# Tuning a nanobody against a SpoVT-AbrB domain-containing protein

The starting design is a nanobody whose CDR loops lie across a helix of a SpoVT-AbrB domain-containing protein and the strand and loop that follow it.

Target sequence: MSIAVIRNMDTQGRIIIPADIRKETGIRSGSTLEIATDGTTIRIRKCTPRNTGSKELRDFLEPLYKNIRCGLAISSTDCILASKGCYLPEGAQITEELRSLIQEGREMFSQSGLCPPVPDCSRKVAALFPVTLALASKKAALLLIPEPGRCLSGAECNCTRLIANMITRKCKPNE

Starting nanobody: DVQLQASGGGSVQAGGSLRLSCVASQNILSDGVAGWYRQVPGSQRERVALIPNDIILYAGSVEGRFTISRDNAKNSIYLQMNNLKPEDSAVYYCRAMRGRSYWGQGTQVTVSS

Co-folded model of the target and the binder:
């Protein structure tokens, strides 16, 4: 059974989605919505957050990898989104440690390593740089995952921070 | 099963100090991510301090007053709480993360004005 209501659009093109319809569709304040046309009909639906395509994220990692030659990954609090120079497939479940550190939203660095990125991984994340992805409601980070004994320099960290800032600016949510 | 035992809570007047201890039944507090959280009834647990290996993170409200430390030989972490305020009153929980989360049972801290 469909719910139908009549509403007027104001001079700025705004309409109010009625509370009953919001409840039925799961739309809440702050929800991201997709608005599309279907003939003369406007279709509105709750947007399922999509990762910025793994290709776009890998495009940021490629030049960084050529300069640093270190395992690289971008991860949300849920899973790996992209990687280069290490075996971390897209969608891999991350450790609780890594999820907790990404949630802090802060830059972190330890030469001895912060935590393993995924279960049963012998390598550790040595550096974590927060990034903001445009369609994600969850926090994310750019990770350096060196082989054991590899020392990361300040210059390498600065280059990584620059790339993290570039990812954030391209994918920033509406300002 | 892995158990974390938290202790050292109590009642103290504002401006006082307490030291919390957390001991693990297995070696899960050394060399990993561990820390202290607190919870006031009706609220979510909030992070007070974390020690991911050799760096330390504090909540802004406790920075400069609380100090987390780790003793790998005793498989323990500690929280030294100085200059306590009534808003620090809560149940304090230790947490260890080694693949999954392990929580202590909590210890009550009450700060009277």
């Amino acid at each position: 059974m469909s719910i139908a209501v009549i509403r007027n659009m104001d001079t700025q093109g705004r309409i109010i989605i009625p509370a009953d319809i919001r409840k039925e569709t799961g739309i809440r304040s702050g929800s991201t919505l997709e608005i599309a046309t279907d003939g003369t009909t406007i279709r509105i639906r709750k947007c399922t957050p999509r990762n910025t395509g793994s290709k776009e994220l890998r495009d940021f990692l490629e030049p960084l990898y050529k300069n640093i030659r270190c395992g690289l990954a971008i991860s949300s609090t849920d899973c790996i989104l992209a990687s280069k120079g290490c075996y971390l497939p897209e969608g891999a479940q991350i450790t609780e440690e890594l999820r907790s550190l990404i949630q802090e939203g802060r830059e972190m660095f330890s030469q001895s390593g912060l935590c393993p990125p995924v279960p049963d991984c012998s390598r550790k994340v040595a550096a974590l740089f927060p990034v903001t992805l445009a369609l994600a409601s969850k926090k994310a980070a750019l990770l350096l995952i060196p082989e054991p004994g590899r020392c990361l320099s300040g210059a390498e960290c600065n280059c990584t921070r620059l790339i993290a800032n570039m990812i954030t600016r391209k994918c920033k949510p509406n300002e | 099963d892995v158990q974390l035992q938290a202790s050292g809570g109590g009642s103290v007047q504002a401006g006082g100090s307490l030291r919390l201890s957390c001991v693990a039944s297995q070696n899960i507090l050394s060399d990993g991510v561990a820390g202290w959280y607190r919870q006031v009834p009706g609220s979510q647990r909030e992070r007070v301090a974390l020690i991911p290996n050799d760096i330390i993170l504090y909540a802004g409200s406790v920075e400069g007053r609380f100090t987390i430390s780790r003793d790998n030989a005793k498989n323990s972490i500690y929280l030294q709480m100085n200059n306590l305020k009534p808003e620090d009153s809560a149940v304090y929980y230790c947490r260890a993360m080694r693949g999954r989360s392990y929580w202590g049972q909590g210890t009550q801290v009450t700060v009277s004005s």

All structures and outcomes here are model predictions, not experimental measurements. Numbering runs sequentially along each chain, and residues belong to the nanobody unless marked as the target's.

On the helix, CDR3 meets target Glu96, Glu97 and Ser100, CDR1 rests against target Glu97, and framework Arg47 forms a salt bridge with target Glu104. CDR2 covers target Leu101, Met108 and Leu114 and hydrogen-bonds to target Ser110, Ser112 and Gly113. Each variant is built on and compared with the baseline, the best design so far.

## 1. G99R

Q: What happens when Gly99 in CDR3 becomes arginine?

A: The variant ranks far worse and is dropped. The Gly99 backbone hydrogen-bonds to target Glu97, whereas the variant cannot be placed reliably. Arginine's charge suits this acidic patch, so its bulk or backbone preferences may be the obstacle.

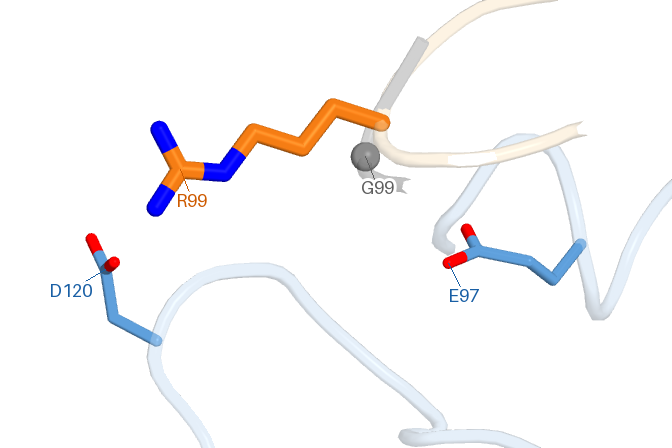
G99R with target Glu97 and Asp120; close-ups show old side chains gray, new ones orange and target residues blue. In every panel, a dashed line is a polar contact in that particular model; some don't hold up in repeat predictions, and the text doesn't count them.

## 2. D54N/R95S

Q: How does neutralizing both Asp54 in CDR2 and Arg95 in CDR3 fare?

A: It underperforms badly in silico, leaving no dependable binding position. Asp54 hydrogen-bonds to target Ser110, and Arg95 forms a salt bridge with target Glu96. Disturbing either could be responsible.

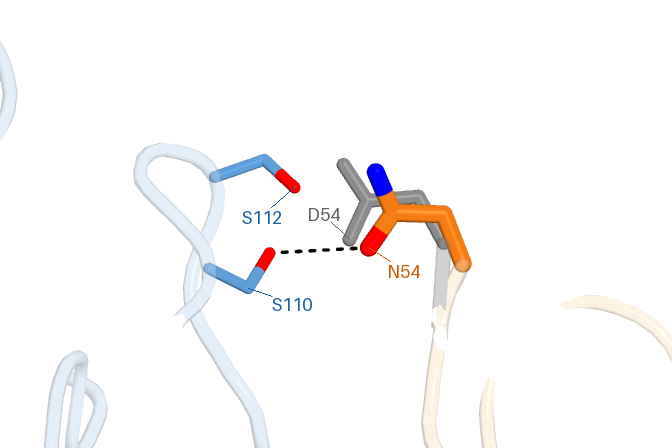
D54N with target Ser110 and Ser112.

## 3. S101Y

Q: What does tyrosine do in place of CDR3's Ser101?

A: It is predicted to be severely damaging. Ser101 hydrogen-bonds to target Glu96, but with tyrosine the nanobody's placement becomes uncertain. The ring may be too large for this spot.

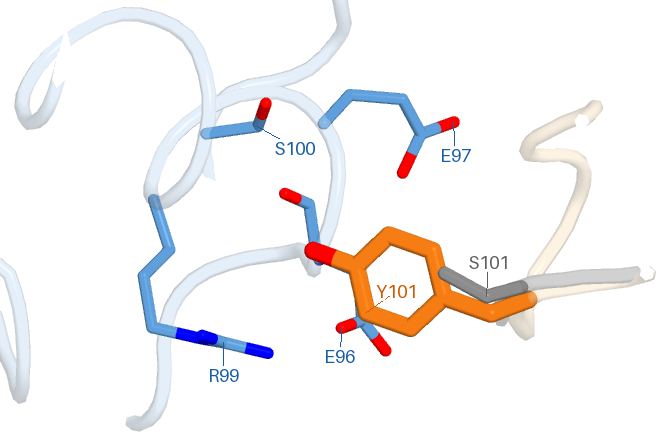
S101Y laid onto the baseline pose, with target Glu96, Glu97, Arg99 and Ser100.

## 4. L50T

Q: How does threonine compare with Leu50 in CDR2?

A: It is computed to be highly unfavorable. Leu50 lies against target Glu104, while the variant finds no convincing fit. Shorter, more polar threonine probably cannot fill the same space.

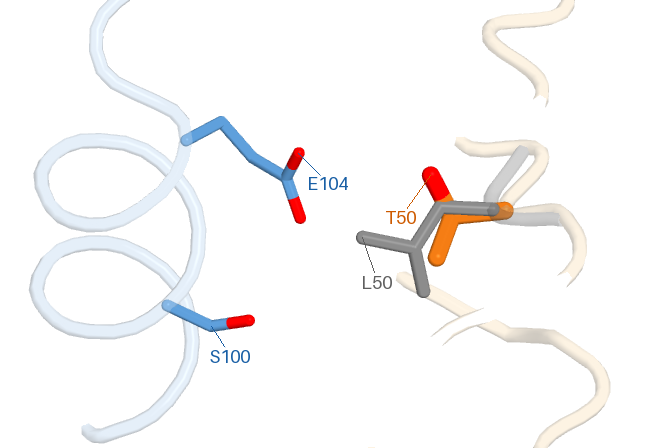
L50T laid onto the baseline pose, with target Ser100 and Glu104.

## 5. L29F/N53G

Q: What follows from phenylalanine at CDR1 position 29 and glycine at CDR2 position 53?

A: The pair ranks better and becomes the baseline. Position 29 has no lasting target contact before or after. Asn53's hydrogen bonds to target Ser112 and the Gly113 backbone disappear, and Gly53 only grazes target Gly113 and Leu114. However, Pro52 now reaches target Leu114. Glycine may let the loop settle closer, though neither replacement is tested alone.

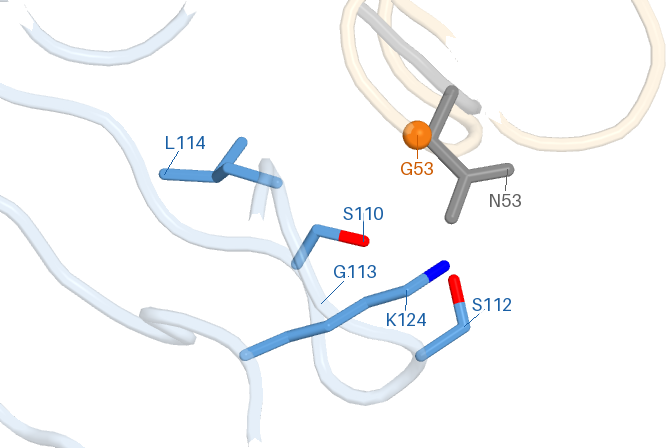
N53G with target Ser110, Ser112, Gly113, Leu114 and Lys124.

## 6. D54N/S101N

Q: What if Asp54 and Ser101 both become asparagine?

A: The variant underperforms in silico and is set aside. Asp54 hydrogen-bonds to target Ser110 and Ser112, but Asn54 keeps only the former. Asn101 still bonds to target Glu96. The lost bond is a plausible cause, although either replacement could contribute.

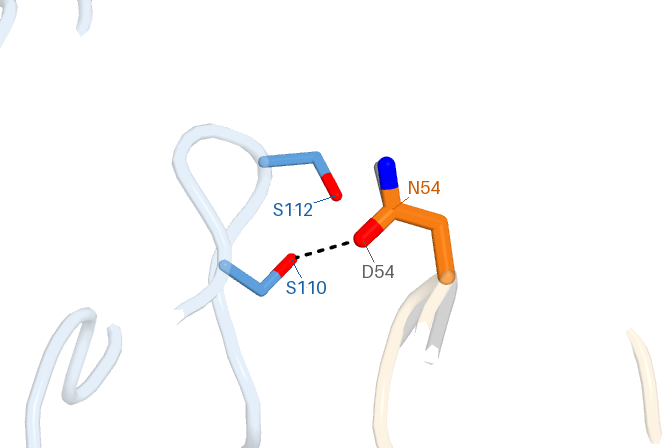
D54N with target Ser110 and Ser112.

## 7. D54Y/M97S

Q: How does tyrosine at 54 fare alongside serine at CDR3 position 97?

A: Together they are predicted to destabilize the complex greatly, and no clear arrangement emerges. Tyrosine may crowd target Ser110 and Ser112, Asp54's partners. Serine probably cannot reproduce Met97's packing across target Glu96, Glu97 and Ser100. These effects cannot be separated.

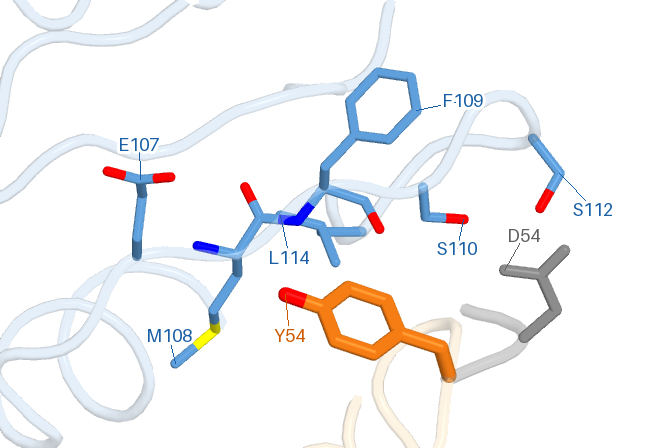
D54Y laid onto the baseline pose, with target Glu107, Met108, Phe109, Ser110, Ser112 and Leu114.

## 8. V33S

Q: What happens when Val33 in CDR1 becomes serine?

A: This ranks far worse. Val33 presses against target Glu97, and the serine variant has no trustworthy placement. Glutamate has a nonpolar stem, which valine probably suits better than a small hydroxyl-bearing side chain.

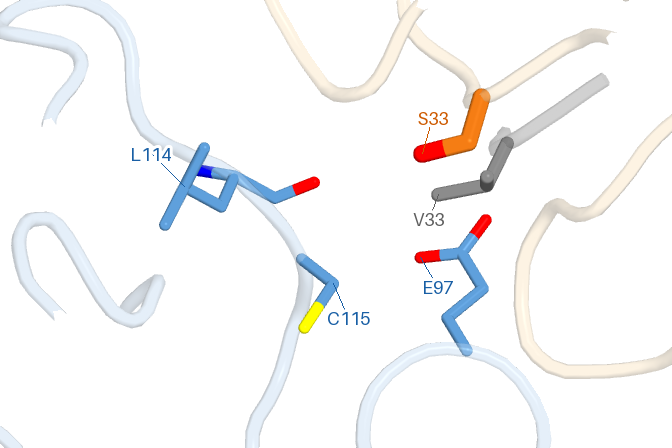
V33S with target Glu97, Leu114 and Cys115.

## 9. P52S/G53L

Q: How does CDR2 respond to serine at 52 and leucine at 53?

A: The combination is computed to be strongly unfavorable, with the interface left unresolved. Pro52 sits against target Leu101 and Leu114, while Gly53 skims the target's loop. Losing proline's ring, adding bulk beside it, or both could spoil that fit.

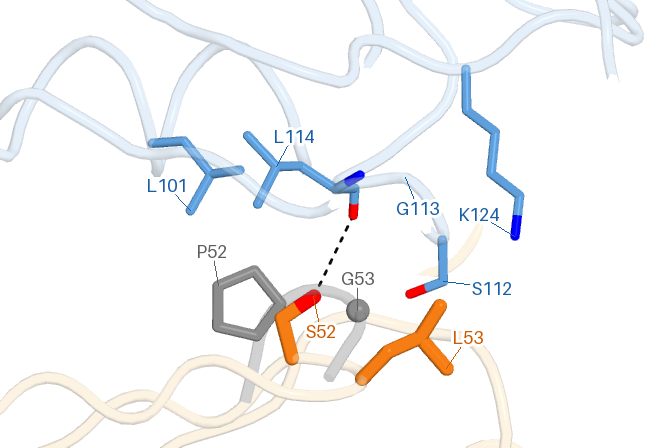
P52S/G53L with target Leu101, Ser112, Gly113, Leu114 and Lys124.

## 10. L50R

Q: What does arginine do in place of Leu50?

A: It ranks worse, so leucine stays. Leu50 lightly brushes target Ser100, Leu101 and Glu104. Arg50 hydrogen-bonds to target Ser100 and lies along target Glu104, forming a salt bridge. Elsewhere, Asp31 pairs with target Lys124 and the Asp54 backbone bonds to target Ser110, but Met97 leaves target Glu96. The new polar contacts may not repay the cost of burying a large charged group.

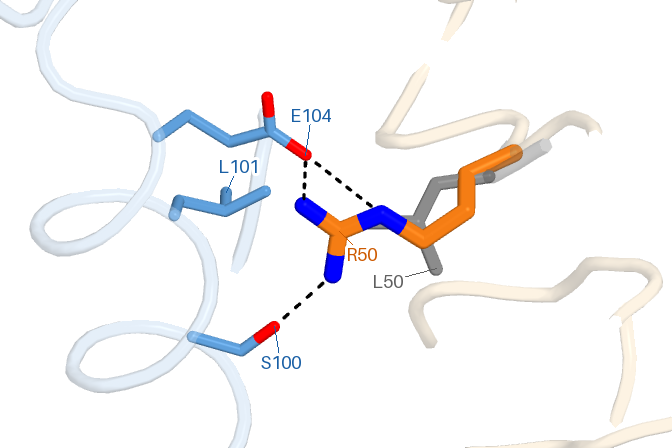
L50R with target Ser100, Leu101 and Glu104.

## 11. P52Y

Q: How does tyrosine compare with Pro52?

A: It underperforms by a wide margin in silico. Proline's contacts with target Leu101 and Leu114 give way to an ill-defined complex. Tyrosine may be too large or may alter the loop's shape.

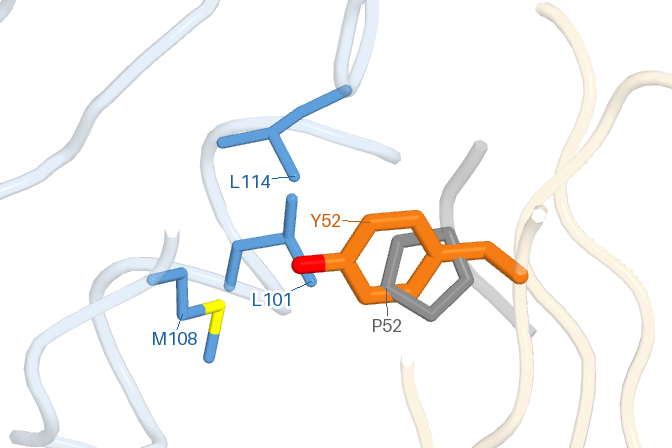
P52Y with target Leu101, Met108 and Leu114.

## 12. R100Q

Q: What if Arg100 in CDR3 becomes glutamine?

A: The replacement is predicted to be advantageous and joins the baseline. Both side chains make only glancing contact with target Glu96, so the contacts do not explain why removing this positive charge helps.

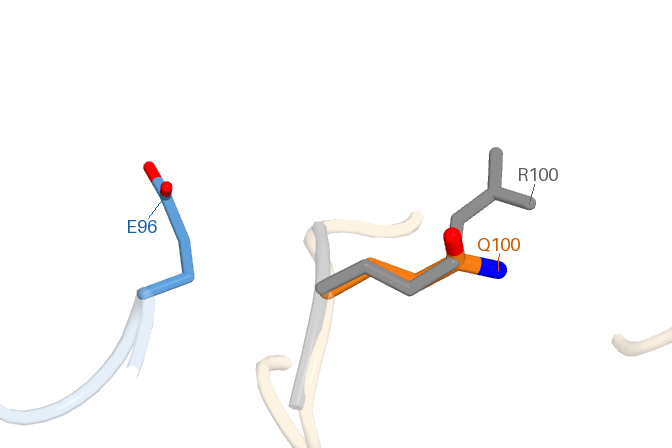
R100Q with target Glu96.

## 13. R98S

Q: What if Arg98 in CDR3 becomes serine?

A: This is computed to be unfavorable, and arginine stays. Either residue just grazes target Glu97, so the contacts offer no explanation. Longer-range attraction to the acidic helix is one possibility.

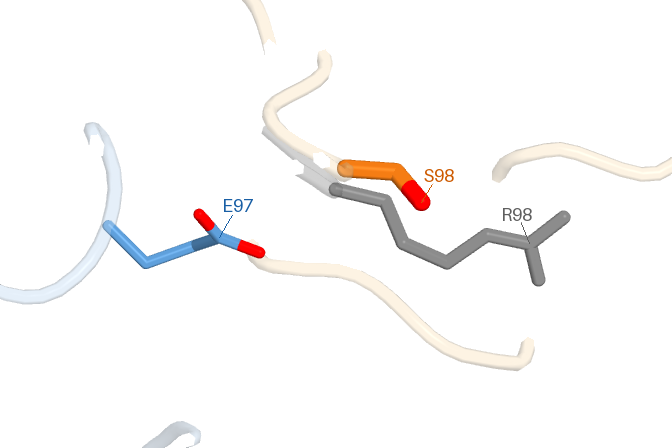
R98S with target Glu97.

## 14. R95T

Q: How does threonine fare in place of Arg95?

A: It is predicted to destabilize the complex. The salt bridge to target Glu96 disappears, Thr95 makes no consistent contact, and Met97 also loses that glutamate. Arginine's reach and charge seem to help seat CDR3.

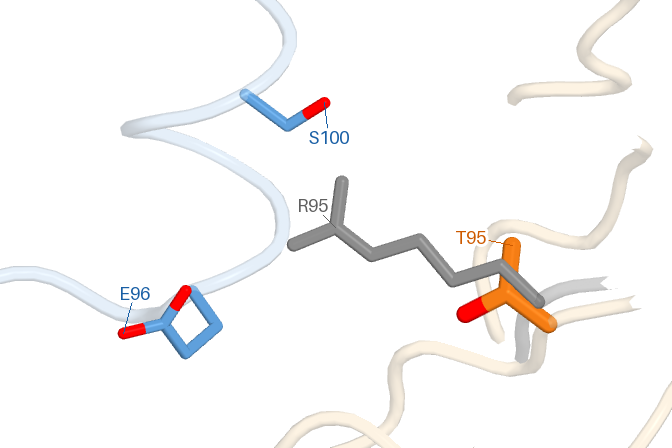
R95T with target Glu96 and Ser100.

## 15. D54G

Q: What happens when Asp54 becomes glycine?

A: The variant ranks far worse. The Asp54 backbone hydrogen-bonds to target Ser110, while Gly54 keeps no stable contact. Glycine has the same backbone groups, which suggests that aspartate helps hold the loop in position.

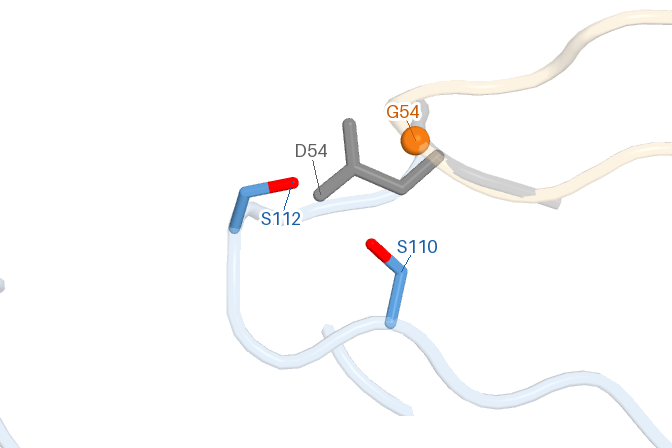
D54G with target Ser110 and Ser112.

## 16. I55F

Q: How does phenylalanine compare with Ile55 in CDR2?

A: It outperforms the baseline in silico and is carried forward. Ile55 touches target Met108, Ser110 and Leu114, whereas Phe55 lies against target Met108 and Phe109. The broad ring may cover this hydrophobic stretch of strand better, even though Leu57 loses contact with target Met108.

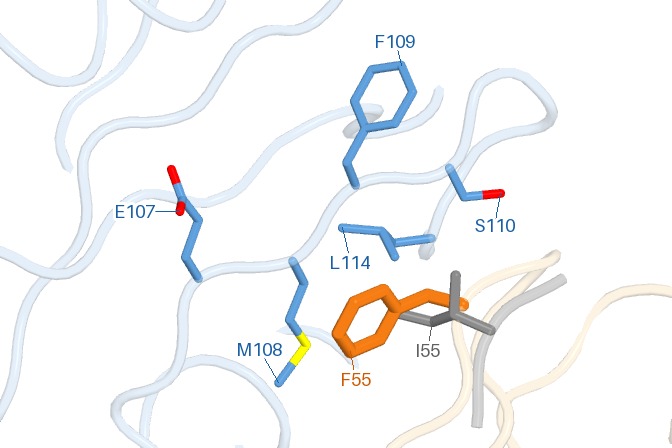
I55F with target Glu107, Met108, Phe109, Ser110 and Leu114.

## 17. V33A/F55Q

Q: What follows from alanine at 33 and glutamine at 55?

A: The pair is predicted to be very damaging. Ala33 scarcely reaches target Glu97. Gln55 stays against target Phe109 and bonds to its backbone, but cedes target Met108 to Leu57. Asp54 now bonds to target Ser110 through its side chain instead of its backbone, and Ser101 loses its bond to target Glu96. Reduced nonpolar packing at either replaced position could be responsible.

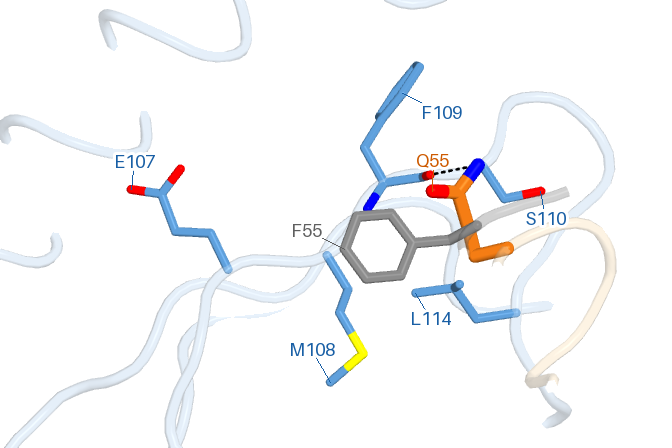
F55Q with target Glu107, Met108, Phe109, Ser110 and Leu114.

## 18. P52I

Q: What does isoleucine do in place of Pro52?

A: It ranks far worse. Ile52 still meets target Leu101 and Leu114, but Leu57 leaves target Glu104. Asp54 loses target Ser112 and trades its backbone bond to target Ser110 for a side-chain bond. Proline's rigidity probably organizes CDR2 in a way that hydrophobicity alone cannot.

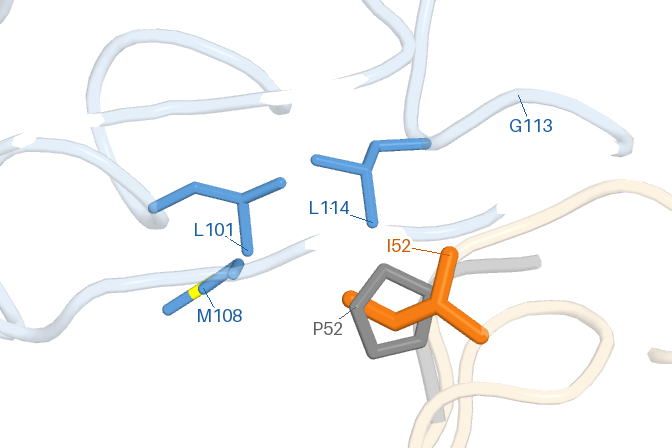
P52I with target Leu101, Met108, Gly113 and Leu114.

## What this target wants

The best design is variant 16, which carries L29F/N53G/I55F/R100Q, ranks far better than the start and has a confidently predicted interface.

Final nanobody: DVQLQASGGGSVQAGGSLRLSCVASQNIFSDGVAGWYRQVPGSQRERVALIPGDFILYAGSVEGRFTISRDNAKNSIYLQMNNLKPEDSAVYYCRAMRGQSYWGQGTQVTVSS

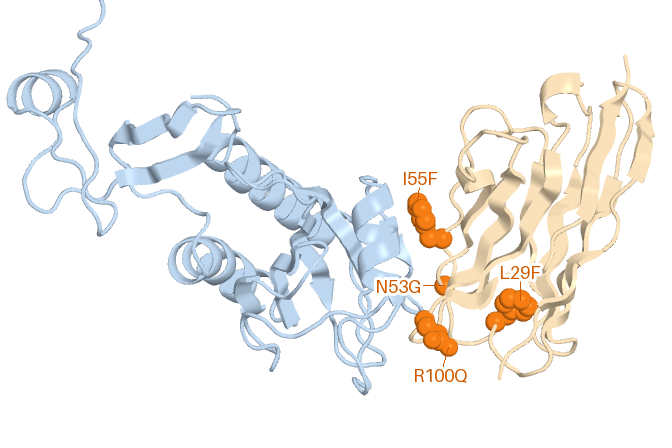
The final complex, with the target pale blue, the nanobody pale orange and side chains that differ from the start as orange spheres.

Along the acidic helix, the predictions favor long, positive Arg95 and small, hydrogen-bonding Ser101 at target Glu96, Gly99 and nonpolar Val33 at target Glu97, and Leu50 at target Glu104. Met97 spans the helix but is never replaced alone. Arg47 and Leu57 also engage target Glu104 and remain untested, with Arg47 close to the like charge of target Arg106.

In CDR2, the predictions favor rigid Pro52 against target Leu101 and Leu114, Asp54 bonding to target Ser110 and Ser112, aromatic Phe55 on target Met108 and Phe109, and possibly a minimal residue at 53.

They disfavor bulky residues at 99 or 101, polar ones at 33 or 50, and giving up Pro52, Asp54 or Arg95. Positive charge needs judging site by site: arginine is preferred at 95 and 98, but not at 50, 99 or 100.